# Fitting two helices to a Helicobacter methyltransferase

A surface that mixes oily side chains, charges and exposed loop backbone poses a chemical problem: a binder has to cover the nonpolar parts without stranding polar groups that water would otherwise satisfy. Such a site, on Helicobacter methylated-DNA--protein-cysteine methyltransferase, was the target of a 63-residue minibinder. All structures and effects came from computing and comparing models, and none was measured.

Target sequence: MQYTGIQNSPLGEILVVDDGKAILEVRFLDFTLSPHNKNFSIKTQFKKSAFLQSNLAKESCKQSSLTLTAFSQIEEYFAQKRKVFTLPLNPKGTAFQKSVWEILRTIPYGEILSYGEVAKRLNKPNSARAIGGANHNNPIAIFIPCHRVINANGSINGYASGIQKKIELLKLEGYTPKKGLRKL

Starting binder: MSHKELLVEMFDELVELFNKSTDKDERREILDQMKNVIILVRIIGEEKEYRRMRRQYDELKRQ

Computed backbone of the complex, before any changes:
């Protein structure tokens, strides 16, 4: 049985999905497409806001004790009272994606790695682009710290919930990144 | 407009944006937005729309 919860955060509403034994997904629900396609999503953003303001989804959630603990730890993280997460995670993905996500979990709070450094730790030094794809497809935001992987020159590219959320998570942790100009 | 209809329209608009896009990173972001709608549709118990959206999402993801 899957359990769900939706709660506010300083960066918008967060969805947690678990099976009572492990966290399966953590996603930001308040999202915008990147700047080059934001005009395409204006109607979609309005409909999302109207739906979320109704509270129907939040009231329809069925939470486990794990769901509630996950939100407690997320709240402590945004309050800068938690730097380490202790909950079991079970992200779905390919063997390659899972190996990348395991390396990401080793990156301490307030620190960063480049995509190339992740590639070296994986013993696949020519895989930086594929690692970028796996990093983007991380199903468990915050707990698997994909926001801590940046370009070697210190700039930022893509994040599943938009580059601005990645910037804000890094700032929360004490890092001030350069903007991801390479995507332009 | 009902809550179901809002989600259906949001998803259908995202499919349209995906099909118009030729940028790989943009398509990836659109797929992420589709995932959010799919999960929300499931949470509110709209099983028929959930299954349709999941099928469409899986097809687009393979491209």
């Amino acid at each position: 049985m899957q359990y769900t919860g939706i709660q506010n955060s300083p960066l918008g509403e967060i969805l947690v999905v678990d099976d009572g034994k492990a966290i399966l997904e953590v996603r930001f629900l308040d999202f915008t497409l990147s700047p080059h396609n934001k005009n395409f999503s204006i109607k979609t953003q309005f409909k999302k806001s109207a739906f979320l303001q109704s509270n129907l989804a939040k009231e329809s959630c069925k939470q486990s004790s794990l769901t509630l603990t996950a939100f407690s730890q997320i709240e402590e993280y945004f309050a800068q009272k938690r730097k380490v997460f202790t909950l079991p995670l079970n992200p779905k993905g390919t063997a390659f994606q899972k190996s990348v996500w395991e390396i990401l979990r080793t990156i301490p709070y307030g620190e960063i790695l480049s995509y190339g450094e992740v590639a070296k730790r994986l013993n696949k030094p020519n895989s930086a682009r594929a690692i970028g794809g796996a990093n983007h497809n991380n199903p468990i935001a915050i707990f698997i710290p994909c926001h801590r992987v940046i370009n070697a020159n210190g700039s930022i590219n893509g994040y599943a919930s938009g580059i601005q959320k990645k910037i804000e998570l890094l700032k929360l942790e004490g890092y001030t990144p350069k903007k991801g100009l390479r995507k332009l | 407009m009902s809550h179901k209809e809002l989600l259906v329209e949001m998803f259908d608009e995202l499919v349209e944006l995906f099909n118009k896009s030729t940028d790989k990173d943009e398509r990836r972001e659109i797929l992420d937005q589709m995932k959010n709608v799919i999960i929300l549709v499931r949470i509110i118990g709209e099983e028929k729309e959930y299954r349709r959206m999941r099928r469409q999402y899986d097809e687009l993801k393979r491209q």

Each design was compared with its parent, the best binder up to that point. Edited positions always belong to the binder.

## The rim of the site

The first design combined R28L and R42Q in helix 2, where R28 had rested on target H136 and R42 had grazed target Q2. Predicted affinity did not depart from the parent's, and the edits were dropped. L28 only brushed H136 and Q42 had no lasting partner, while binder K35 gained a salt bridge to target E25. Neither arginine appeared essential.

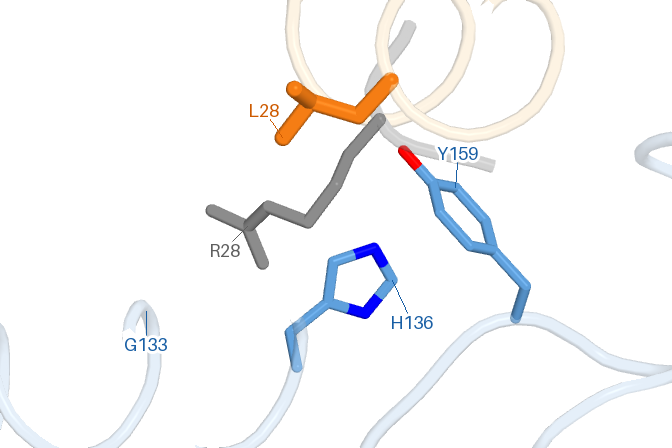
R28L with target G133, H136 and Y159, showing the old side chain in gray, the new one in orange and target residues in blue. The close-ups each come from a single predicted structure, whose polar contacts are dashed; the text follows the consensus of the predictions, so the two can differ.

L17V and E26Y changed a leucine lying against target F40 and a glutamate beside target H36 and N37. The models rated this a probably neutral change, and the parent stayed. V17 still reached F40, and Y26 settled against target L33 and H36, apparently trading one contact for an equivalent one.

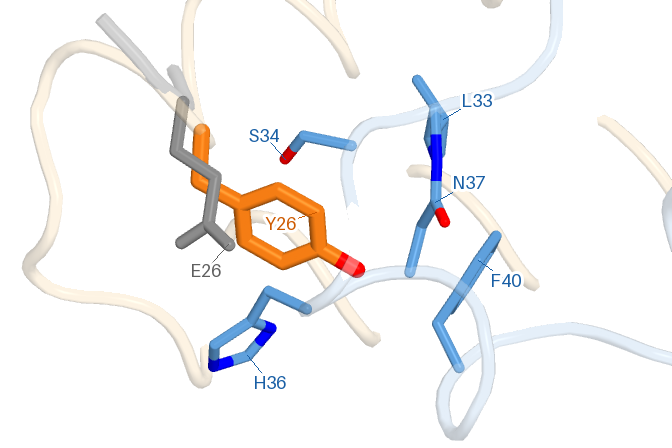
E26Y with target L33, S34, H36, N37 and F40.

## Around target F51

E9Q and L40Q replaced a glutamate paired with target K47 and a leucine touching target F51. Predicted association deteriorated sharply, and the design was discarded. The binder could not be placed reliably, so no new contacts could be read. Losing a charge pair or putting a polar amide against an aromatic ring could each have been responsible.

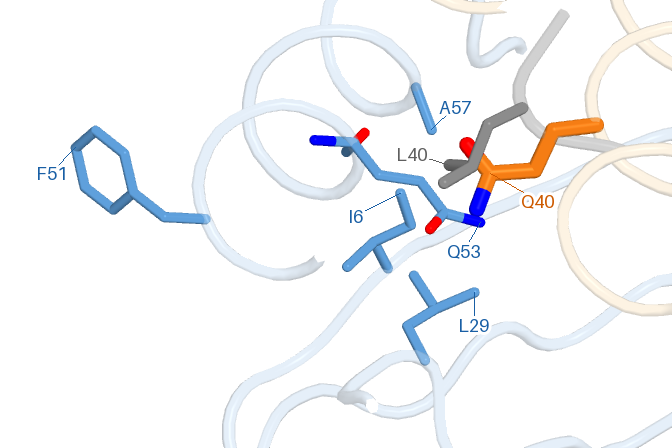
L40Q with target I6, L29, F51, Q53 and A57.

Next came H3Y and K35Q. H3 had touched target F51, S54 and L56, hydrogen-bonding to S54, while K35 lay against the like-charged target R27. The prediction flagged an affinity loss, and the parent stayed. Y3 met target L56 and A57 but left F51 and S54, Q35 remained on R27, and binder E13 lost its salt bridge to target K47. The larger ring may have unseated helix 1, outweighing any relief of repulsion.

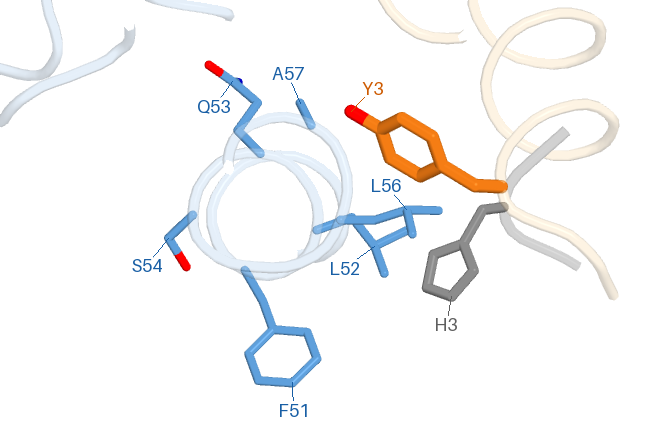
H3Y with target F51, S54, L56 and A57.

## The target strand and loop facing helix 2

E29S and N36A shortened two polar residues. E29 had hydrogen-bonded to target S34, and N36 to target R27 and the F28 backbone. Computed affinity declined, and neither edit was kept. S29 hardly reached S34, and A36 offered only nonpolar contact with target F31. The lost hydrogen bonds were a plausible cause.

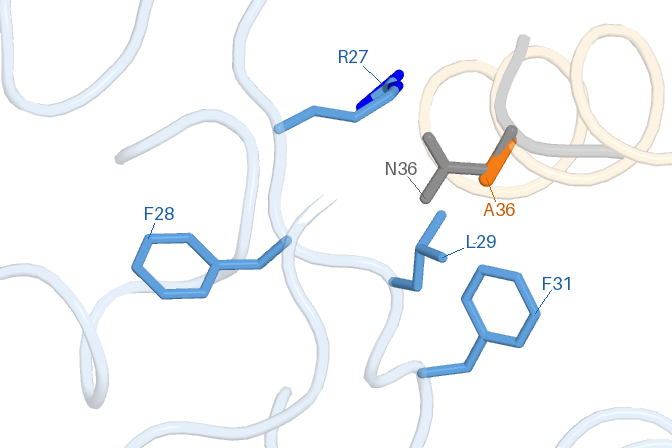
N36A with target R27, F28, L29 and F31.

E26K, E29A and K35Y altered the residues facing target H36 and N37, S34, and R27, respectively. This was probably neutral for predicted binding, so the parent stayed. K26 and A29 made no lasting contacts, while Y35 lay on R27 and hydrogen-bonded to target E25. Unless the tyrosine masked a loss, E29 was dispensable, which pointed to N36A as the costlier edit in the previous design.

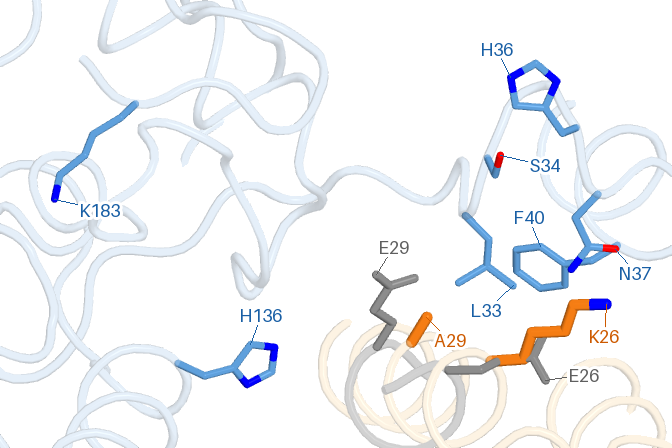
E29A and E26K with target L33, S34, H36, N37 and F40.

E29Y and R42P again replaced the partner of target S34 and the arginine near target Q2. Modelled association seemed to deteriorate, and both were dropped. Y29 hydrogen-bonded to target T32 and touched S34 and F40, whereas P42 had no steady partner. Proline lacks the backbone NH that a helix needs after its first turn, so it may have cost more than the tyrosine supplied.

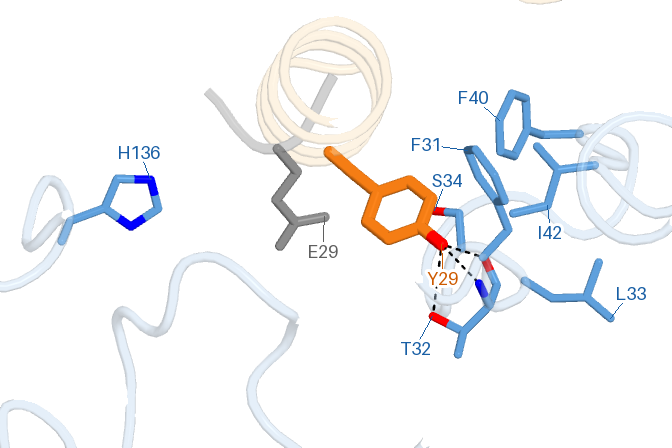
E29Y with target T32, L33, S34 and F40.

## The nonpolar middle and the adjoining loop

M10S, E26K and L40M were made together. M10 had lain across target T44, K47 and K48, E26 beside target H36 and N37, and L40 on target F51. The models signalled an affinity loss, and the parent stayed. S10 lost touch with the target, M40 left F51 for glancing contacts, and K26 bonded to the H36 backbone. Since E26K had been tolerated before, the thinner nonpolar packing was the likelier cause.

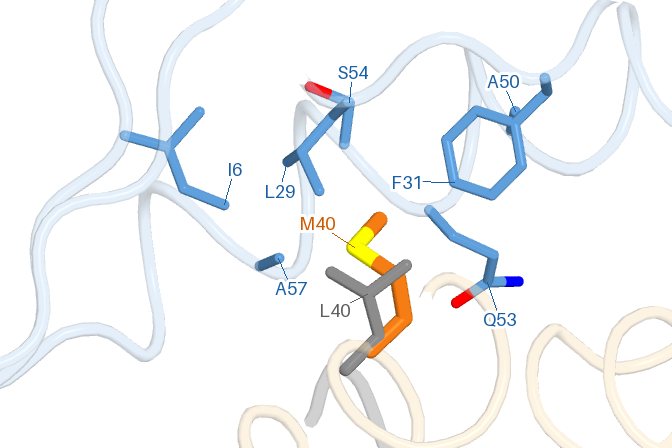
L40M with target I6, L29, F31 and A57.

D32S and Q33H changed neighbours in helix 2. D32 had hydrogen-bonded to target H136 and, through its backbone, to target R27, while Q33 rested on target F31. Predicted affinity improved, and this design became the parent. S32 kept the backbone bond and added bonds to R27 and the target A160 backbone. H33 bonded to the backbone of target D30 and T32 and nestled against F31 and L33. A compact hydroxyl and a polar ring probably fitted the loop more closely, though their contributions were not separated.

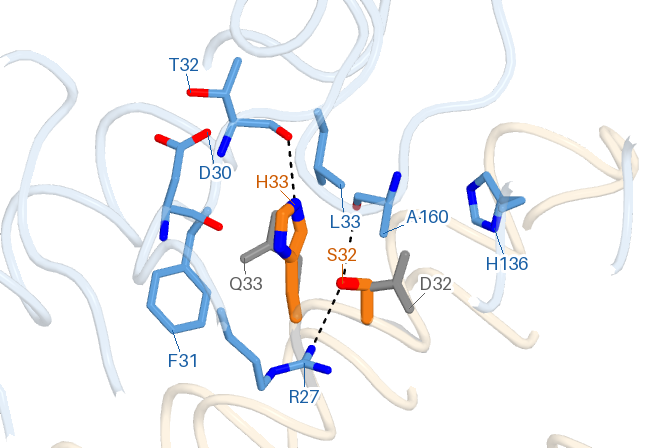
Q33H and D32S with target R27, D30, F31, T32, L33, H136 and A160.

## The far end and inner face of helix 2

E9Q and I43S removed a charge paired with target K47 and an isoleucine seated among target T4, A57, S60 and C61. The prediction was a much worse binder, which was discarded. The binder moved on the target, Q9 had no stable partner, and S43 retained only T4. Serine probably left a hollow, but E9Q had now featured in both severe losses and could not be cleared.

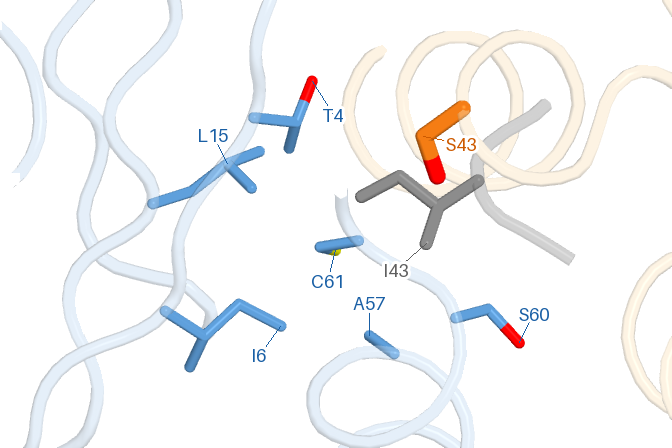
I43S with target T4, A57, S60 and C61.

E29Q, I43P and I44L followed. E29 had bonded to the target S34 backbone, I43 had filled the site by target A57 and C61, and I44 had touched target F51 and L56. Computed association weakened, and the parent stayed. Q29 merely skimmed the loop, P43 kept only target S60, and L44 only F51. Reduced packing and a proline within the helix were plausible causes.

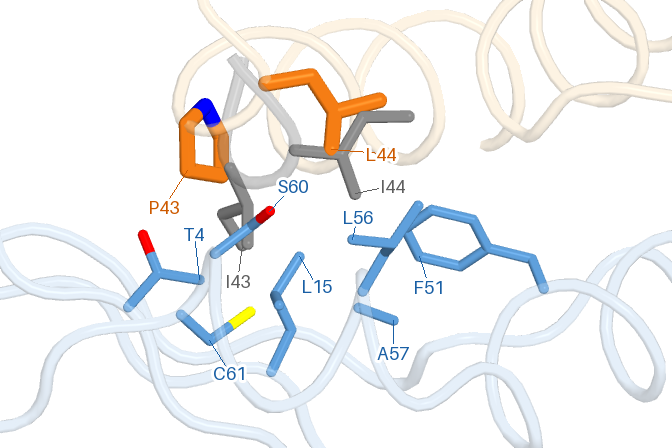
I43P and I44L with target T4, F51, L56, A57, S60 and C61.

H33N and V37W changed two residues touching target F31, with H33 also bonded to the loop backbone. The models flagged a large affinity loss, and both edits were dropped. N33 bonded to the F31 backbone in place of target D30 and T32. W37 extended to target T44 and K48, while binder M10 lost F31 and binder L6 lost target F51. The tryptophan may have crowded helix 1, although it was never tried alone.

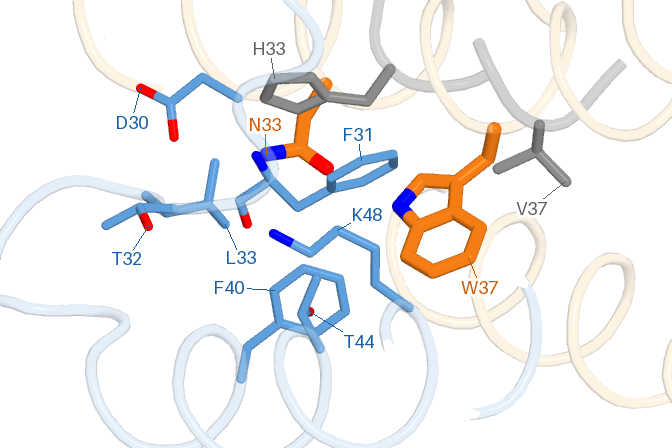
H33N and V37W with target D30, F31, T32, T44 and K48.

## Helix 1 along target K47

The next design carried L6K, E13L and E26Q. L6 had lain on target K47, A50 and F51. E13 had touched target F40 and paired with K47, and E26 had bonded to target H36 and N37. This was probably a worse binder by prediction, so the parent stayed. The binder slid, leaving K6 at target Q53, L13 at F46 and Q26 at N37. A lysine facing K47 could have driven the move.

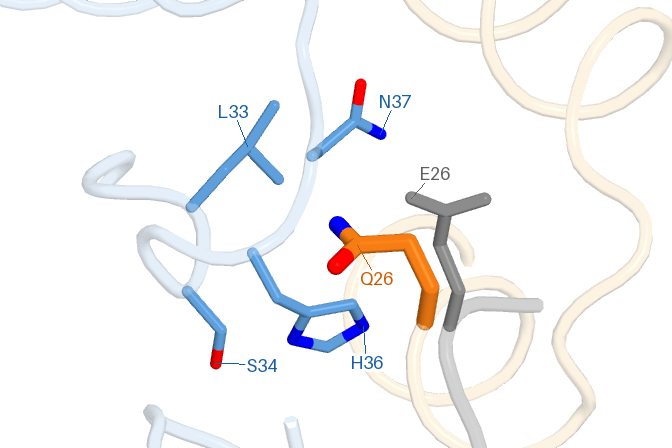
E26Q with target L33, S34, H36 and N37.

E9R and E13G replaced both glutamates paired with target K47. Modelled association deteriorated, and the design was set aside. The binder again shifted, with R9 just reaching target Q45 and G13 lacking a steady contact. Attraction had probably turned into repulsion, and glycine may also have loosened the helix.

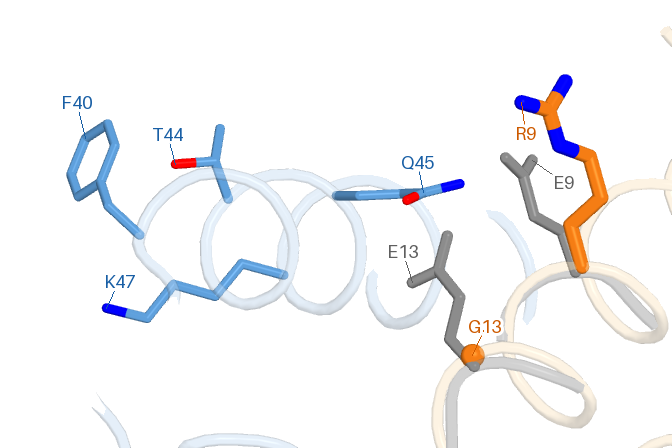
E13G and E9R with target F40, T44, Q45 and K47.

E13L returned with K24R, replacing one partner of target K47 and a lysine with no regular target contact. The prediction indicated no real change in affinity, and the parent stayed. L13 spread over target F40, K43, T44 and K47, while R24 approached the like-charged target R129. With binder E9 still present, nonpolar contact apparently made up for the lost salt bridge.

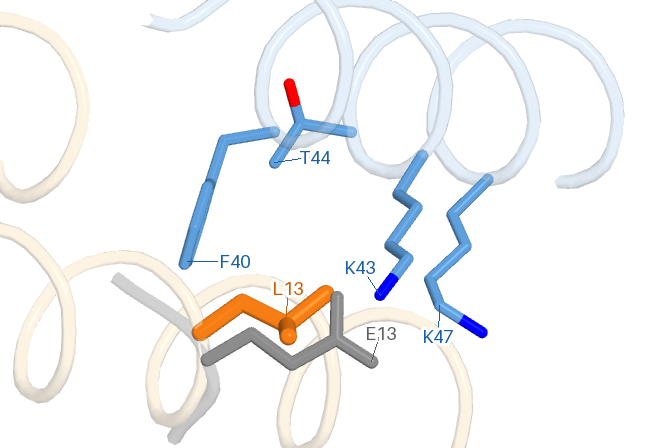
E13L with target F40, K43, T44 and K47.

## The start of helix 1 and the interface edges

L6V, L7K and E29D changed two leucines on target F51 and the glutamate bonded to the target S34 backbone. Computed affinity declined, and none was kept. V6 scarcely reached target K47 and F51, although K7 still touched F51 and D29 bonded to S34. Binder H3 and I44 also lost F51, suggesting that the cluster around this ring had loosened.

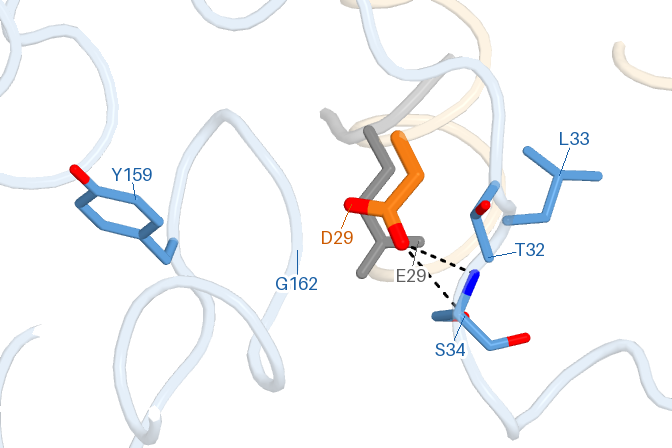
E29D with target T32, L33 and S34.

H3P, E13D and I39L came next. H3 had touched target F51 and L56 and bonded to S54, E13 had met target F40 and K47, and I39 had rested on target L15. The models indicated a probably better binder, which became the parent. P3 kept F51 and L56 but gave up S54, D13 kept F40 and the salt bridge, and L39 stayed on L15. The contacts did not explain the gain, and no single edit could be credited, though proline is well suited to a helix's first turn.

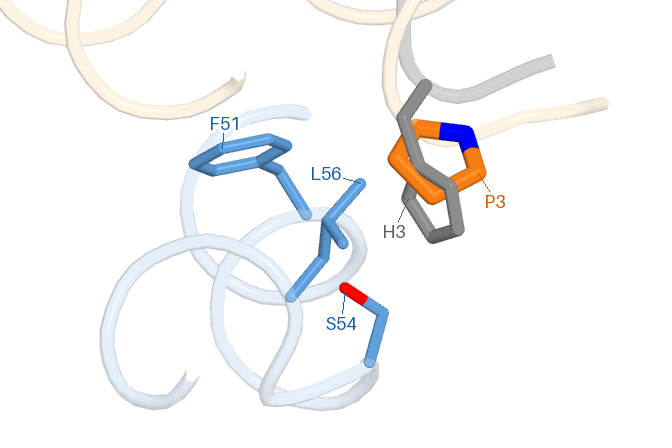
H3P with target F51, S54 and L56.

R28Y and E29Q replaced an arginine on target H136 and a glutamate that now only grazed target L33, S34 and H136. Predicted association seemed to hold, and the parent stayed. Y28 remained on H136, while Q29 touched L33 and bonded to the target T32 backbone. These edge contacts were probably too exposed to add much.

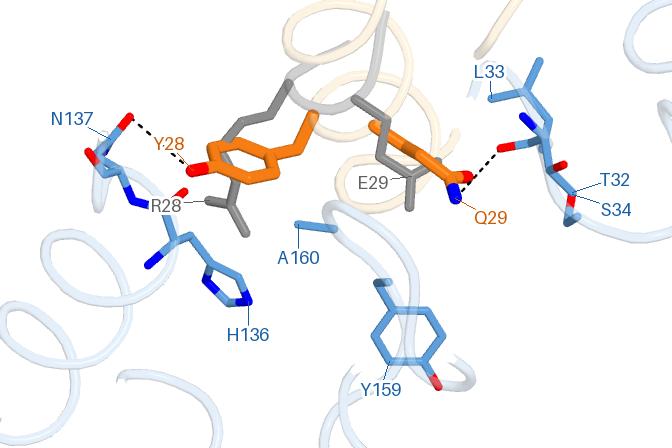
E29Q and R28Y with target T32, L33, S34 and H136.

## The interface as a whole

The best design carried H3P, E13D, D32S, Q33H and I39L. It was predicted to bind better than the starting binder, with a confidently modelled interface.

Final binder: MSPKELLVEMFDDLVELFNKSTDKDERREILSHMKNVILLVRIIGEEKEYRRMRRQYDELKRQ

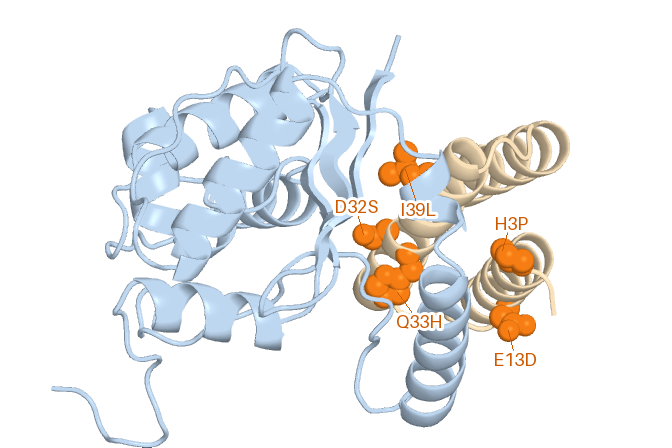
The final complex, with the target in pale blue, the binder in pale orange and side chains that differ from the start as orange spheres.

Because edits always came in groups, the preferences of single positions are inferences. The predictions favored a nonpolar cluster of binder P3, L6, L7, L40 and I44 around target F51. They also favored M10 across target T44, K47 and K48, L39 on target L15, and I43 beside target A57 and C61.

Target K47 was best served by an acid at binder position 9, while position 13 accepted an acid or leucine. Along the target strand and loop from R27 to L33, the models preferred compact hydrogen-bonding side chains at binder S32, H33 and N36, with a small nonpolar V37 against target F31. Binder positions 26, 28 and 29 tolerated varied chemistry.

The predictions disfavored designs that put positive charge opposite target K47, shrank or polarized the nonpolar anchors, added bulky rings at binder positions 3 or 37, or placed proline or glycine within a helix beyond its first turn.